A loop tyrosine, touched by both chains of an antibody Fv, marked this site on the target, a DUF6527 family protein from Enterobacterales.

Target sequence: MCHILAKILRWLNFTHFDFITKKSKSYPLASEVNDEEIIFVTDSGVQKWACLRCPGQCGAVISLSLNQNRSPKWTLTTDLLNRSTLKPSIHQTNKCGCHFWITKGQVIWCKNGKPQKYN

Starting binder: VH: QVQLVQSGAEVKKPGSSVKVSCKASGGTLYDYAVSWVRQAPGQGLEWMGGIIQIYGTINYAQKFQGRVTITADESTSTAYMELSSLRSEDTAVYYCARGELLPLGRDKGPFIKYDIWGQGTTVTVSS VL: QSALTQPASVSASPGQSITISCTGTSSDVKLDYPVSWYQQHPGKAPKLLIFDDDTRISGVSHRFSGSKSGNTASLTISGLQAEDEADYYCASTLEDNTFVFGTGTKVTVL

Every structure and outcome here was computed, not measured in a laboratory. Numbering is sequential along each chain. Binder residues carry VH or VL, and all others belong to the target.

At the start, CDR-L2 and VL Phe51 lay against that tyrosine, Tyr27, and against Trp49. CDR-H3 touched both rings and reached Ser71 and Pro72, while binder aspartates paired with Lys48, Arg70 and Lys95. Each step mutated the running best, initially this design.

In step 1, the binder was given VL Phe51Tyr and was predicted to bind far worse. This framework phenylalanine had rested against Tyr27 and Trp49. The variant could not be placed reliably on the target, perhaps because the added hydroxyl found neither room nor a partner beside those rings.

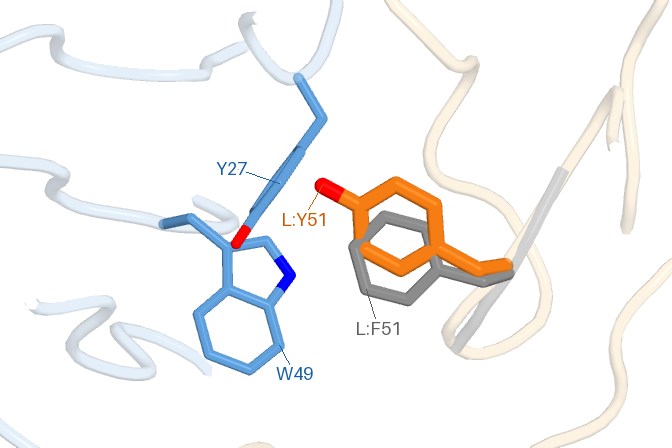
VL Phe51Tyr overlaid on the earlier pose by Tyr27 and Trp49, with the old side chain gray, the new orange and target residues blue. Throughout, dashed lines are the polar contacts of just the one model drawn; some don't hold up in repeat predictions, and the text doesn't count them.

The VH Glu100Ile/VL Thr55Tyr variant of step 2 was expected to show much weaker binding than the running best. The CDR-H3 glutamate had hydrogen-bonded to Tyr27 and Ser63, and the CDR-L2 threonine had touched Tyr27 and Trp49. No convincing complex emerged. Lost hydrogen bonds, crowding by the new ring, or both could have been responsible.

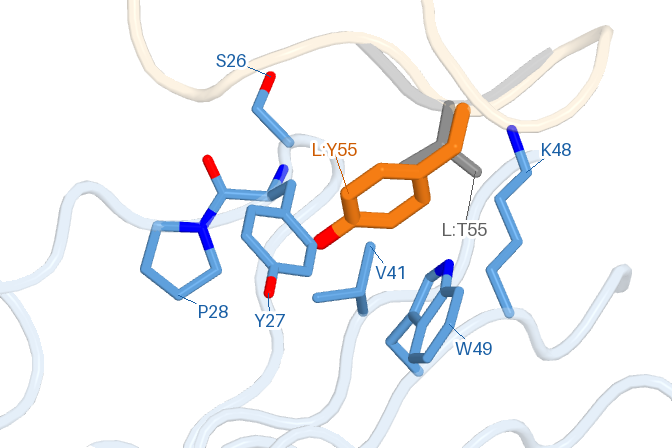
VL Thr55Tyr overlaid on the earlier pose, near Tyr27, Lys48 and Trp49.

Once VH Gly105Lys was introduced in step 3, the modelled interaction weakened sharply. The CDR-H3 glycine had formed a backbone hydrogen bond with Ser71, whereas the variant's placement was uncertain. A positive charge may have been unwelcome so near Arg70.

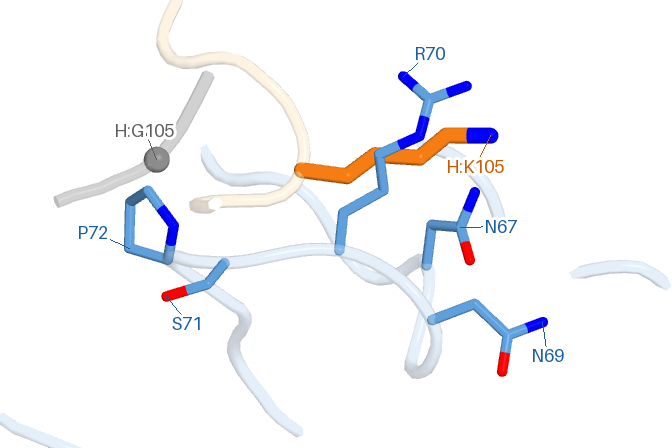
VH Gly105Lys superimposed on the earlier pose, beside Arg70, Ser71 and Pro72.

When the binder underwent VH Pro103Ala/VL Asp54Tyr in step 4, its complex was predicted to form less readily. Alanine only grazed Pro72, where the CDR-H3 proline had nestled. The CDR-L2 tyrosine kept the backbone hydrogen bond to Lys48, leaned on Val46 and Lys48 and bonded to Asn67, but gave up the Lys48 salt bridge. The new contacts apparently did not cover the combined losses.

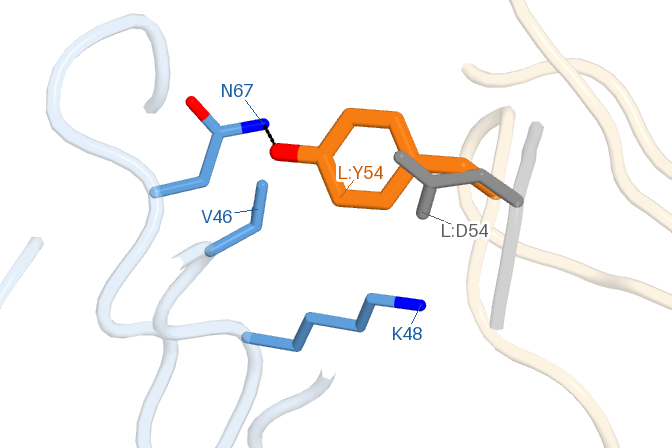
VL Asp54Tyr with Val46, Lys48 and Asn67.

By the model's reckoning, step 5's VH Gly105Tyr/VL Phe51Tyr variant was a far weaker binder than the running best. No trustworthy structure showed what became of the Ser71 bond or the aromatic packing. Since the VL mutation had been damaging alone, the VH tyrosine could not be judged.

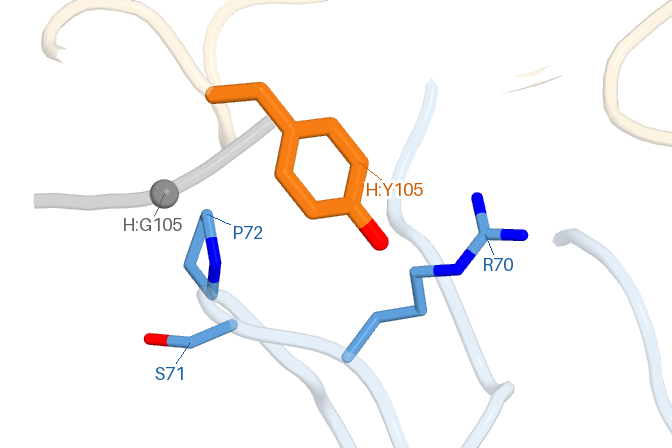
VH Gly105Tyr laid onto the earlier pose, with Arg70, Ser71 and Pro72.

Given VH Lys113Leu in step 6, the binder was predicted to bind better. Both side chains at this CDR-H3 position lay against Tyr27, but leucine probably offered a nonpolar surface without the cost of partly burying a charge. Although VH Tyr55 stopped packing against Asn94, this became the running best.

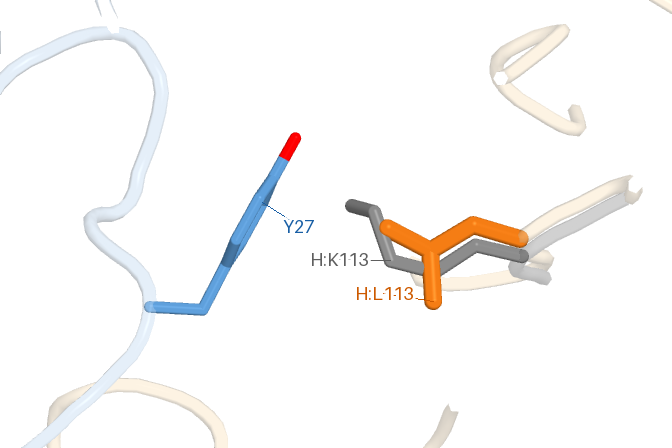
VH Lys113Leu beside Tyr27.

In step 7, the VH Gly105Gln variant showed predicted binding on par with the running best and was not kept. Glutamine preserved the backbone bond to Ser71 and added packing there, without evident benefit. The position could therefore hold a side chain, suggesting that lysine's difficulty had been charge more than size.

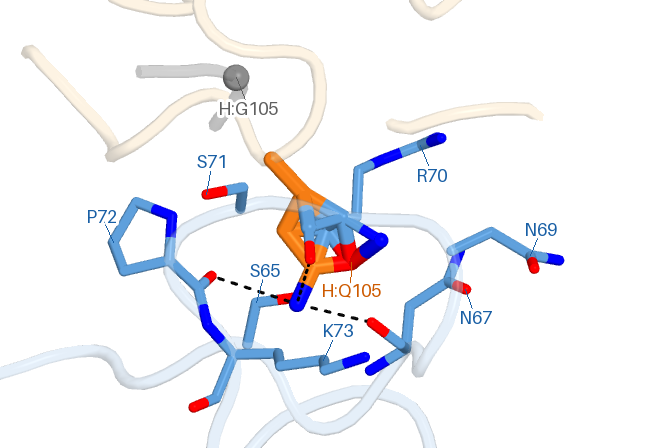
VH Gly105Gln among Asn67, Arg70, Ser71 and Pro72.

With VH Leu102Arg/VL Arg56Met introduced in step 8, the computed interaction weakened. The CDR-H3 leucine had rested on Trp49; arginine instead met Tyr27, Val61 and Ser63, hydrogen-bonding to Tyr27 and the Pro28 backbone. The CDR-L2 methionine kept a backbone bond to Tyr27 but lost the salt bridge to Asp43.

The binder also shifted, gaining CDR-H3 contacts with Ala60, Ser63 and Pro72 while losing the Ser71 bond and the Lys48 and Lys95 salt bridges. That rearrangement seemingly cost more than it returned.

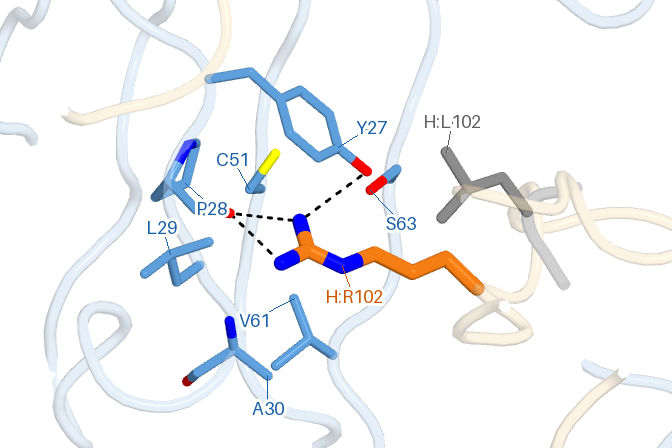
VH Leu102Arg near Tyr27, Pro28, Val61 and Ser63, with the old binder laid onto the new pose.

After VH Leu102Phe/VL Arg56Ile in step 9, the complex was expected to form more readily. Phenylalanine stayed on Trp49, where an aromatic ring may have fitted better than leucine. Isoleucine retained the Tyr27 backbone bond without the Asp43 salt bridge, so that bridge appeared dispensable. Neither mutation was tested alone, and both were carried forward.

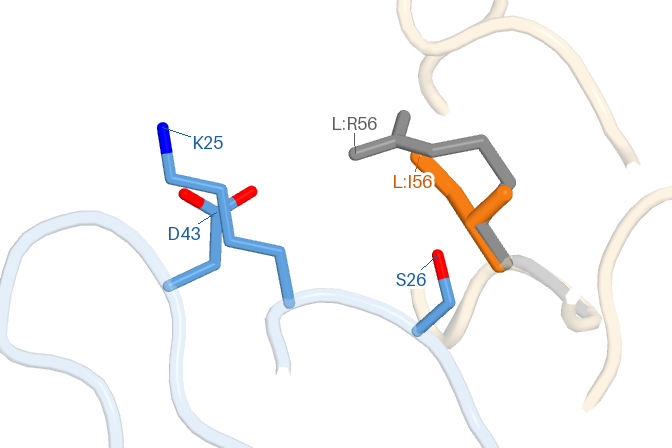
VL Arg56Ile with Lys25, Ser26 and Asp43.

Step 10's VH Phe102Tyr/VL Phe51Tyr variant was, in the model's view, a much weaker binder than the running best. Both phenylalanines had contacted Trp49, and with a hydroxyl on each, no dependable arrangement was found. The VL mutation could again have explained the whole loss.

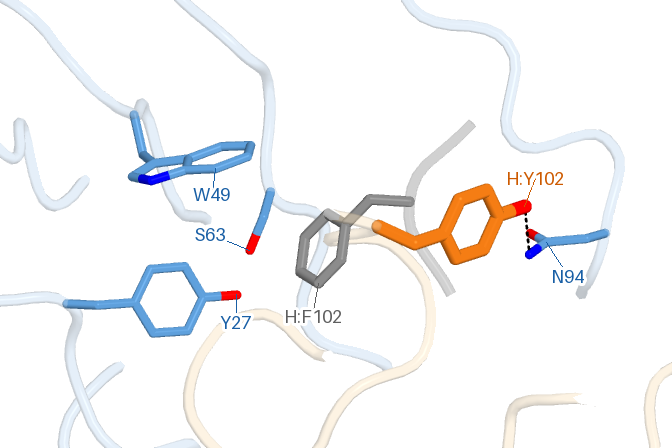
VH Phe102Tyr with Tyr27, Trp49, Ser63 and Asn94.

In step 11, the binder received VH Leu101Ile/VL Thr55Val and was predicted to bind better. The CDR-H3 position made no lasting target contact before or after. Valine gave up a hydrogen bond that threonine by then made to Trp49, but touched Lys48 as well as Tyr27 and Trp49. A similarly sized, nonpolar side chain plausibly suited those rings, though the VH mutation may have helped indirectly. Both were kept.

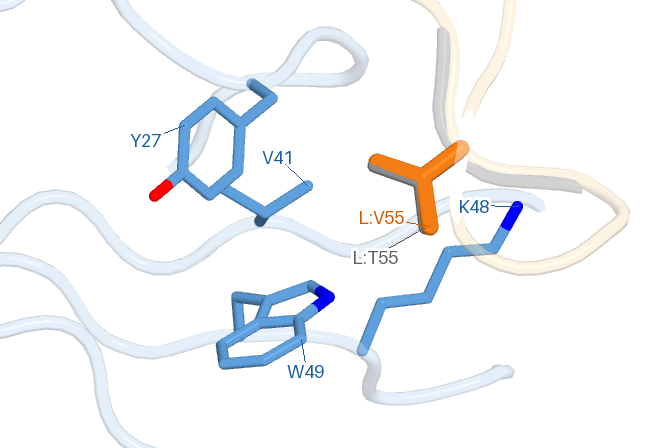
VL Thr55Val among Tyr27, Val41, Lys48 and Trp49.

The VH Gly105Trp/VL Asp52Gly variant of step 12 was expected to show far weaker binding, and its position on the target was unresolved. Glycine removed the CDR-L2 carboxylate that had bonded to Trp49 and paired with Arg70, while tryptophan added bulk by Ser71. Either might have disrupted the fit.

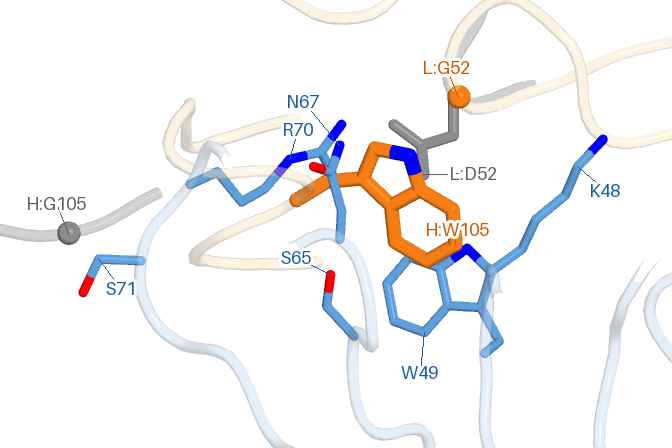
VL Asp52Gly and VH Gly105Trp overlaid on the earlier pose, near Trp49, Arg70 and Ser71.

Once VL Ser58Arg was made in step 13, the predicted interaction weakened. The CDR-L2 serine had touched Pro28 and hydrogen-bonded to Glu32. Arginine kept the Tyr27 backbone bond, formed a salt bridge with Glu32 and spread onto Ser26 and Leu29. These richer contacts did not explain the decline.

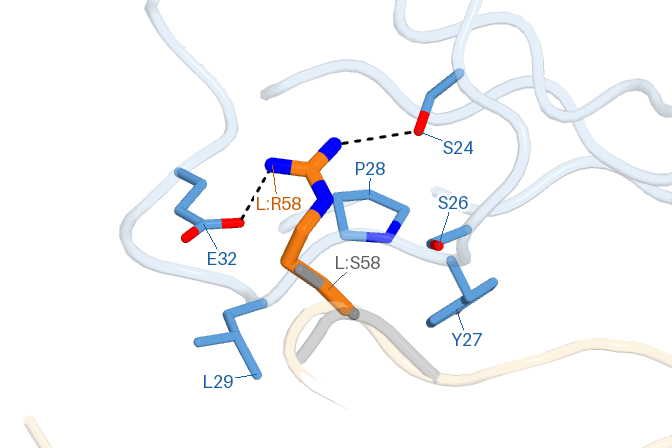
VL Ser58Arg with Ser26, Tyr27, Pro28, Leu29 and Glu32.

When the binder underwent VH Thr57Leu/VL Val55Thr in step 14, the modelled complex formed less readily. Neither residue at the CDR-H2 position held a steady target contact, although nearby VH Tyr55 gained a hydrogen bond to Asn94. The restored VL threonine touched Tyr27 but lacked valine's packing against Lys48 and Trp49. This supported a preference for valine, again without isolating it.

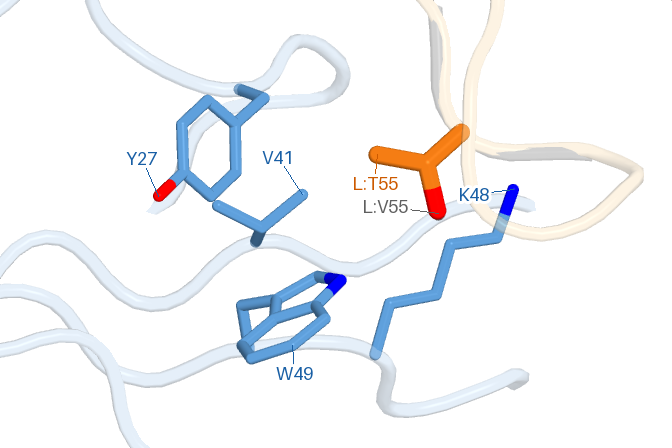
VL Val55Thr among Tyr27, Val41, Lys48 and Trp49.

By the model's reckoning, step 15's VL Asp54Ser variant was about as good a binder as the running best, which stayed unchanged. Serine kept the backbone bond to Lys48 and replaced the salt bridge with a hydrogen bond, so a small neutral partner apparently sufficed.

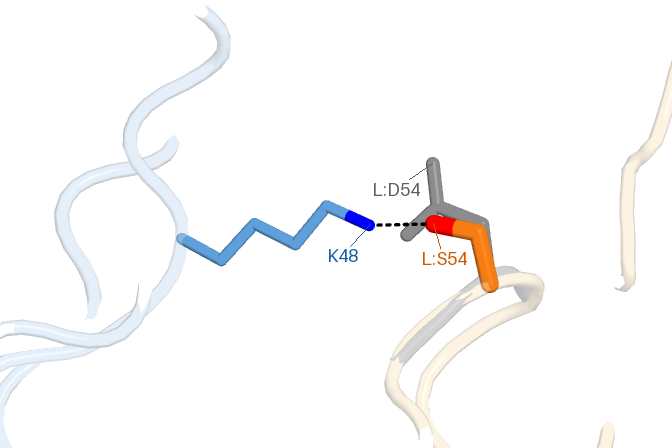
VL Asp54Ser beside Lys48.

Given VL Asp54Asn/VL Ser58Asp in step 16, the binder was predicted to bind far worse, with no credible placement. Asparagine removed the charge facing Lys48, a loss tolerated in step 15. Repulsion between the new aspartate and Glu32, formerly serine's partner, was thus the likelier cause, though unproven.

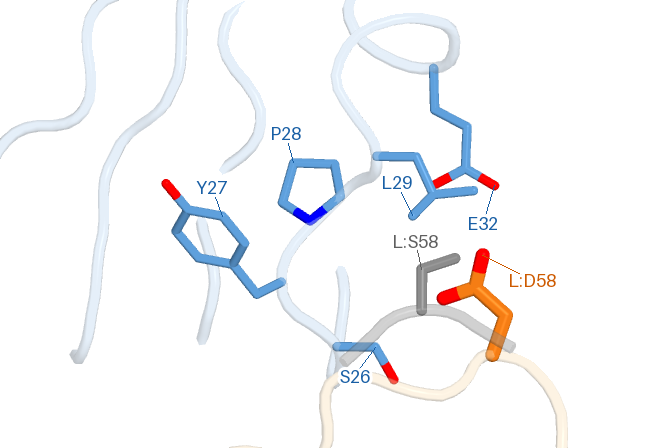
VL Ser58Asp superimposed on the earlier pose, near Tyr27, Pro28 and Glu32.

The best design overall came from step 11. It carried VH Leu101Ile/Leu102Phe/Lys113Leu and VL Thr55Val/Arg56Ile, had a confidently modelled interface, and was predicted to bind far better than the start.

Final binder: VH: QVQLVQSGAEVKKPGSSVKVSCKASGGTLYDYAVSWVRQAPGQGLEWMGGIIQIYGTINYAQKFQGRVTITADESTSTAYMELSSLRSEDTAVYYCARGEIFPLGRDKGPFILYDIWGQGTTVTVSS VL: QSALTQPASVSASPGQSITISCTGTSSDVKLDYPVSWYQQHPGKAPKLLIFDDDVIISGVSHRFSGSKSGNTASLTISGLQAEDEADYYCASTLEDNTFVFGTGTKVTVL

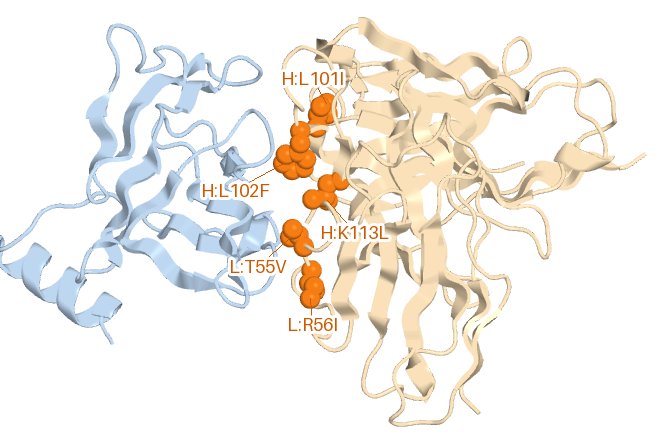
The whole final complex, with the target pale blue, the binder pale orange and side chains differing from the start as orange spheres.

For this target, the predictions favored nonpolar side chains around Tyr27 and Trp49: VH Leu113, the only gain isolated, the original VL Phe51, and VH Phe102 and VL Val55, each adopted within a pair. Around that core, the best design kept backbone bonds from VL Ile56 and VL Ser58 to Tyr27 and from VH Gly105 to Ser71, with VH Pro103 against Pro72. The favored polar partners were VL Asp52 for Trp49 and Arg70, aspartate or serine at VL 54 for Lys48, and VL Ser58 for Glu32.

The predictions argued against tyrosine at VL 51, lysine at VH 105 and arginine at VL 58. Less certainly, since these came in pairs, they disfavored arginine at VH 102, tyrosine at VL 54 or VL 55, aspartate at VL 58, and removing VH Glu100 or VL Asp52. Extra contacts alone did not ensure stronger predicted binding.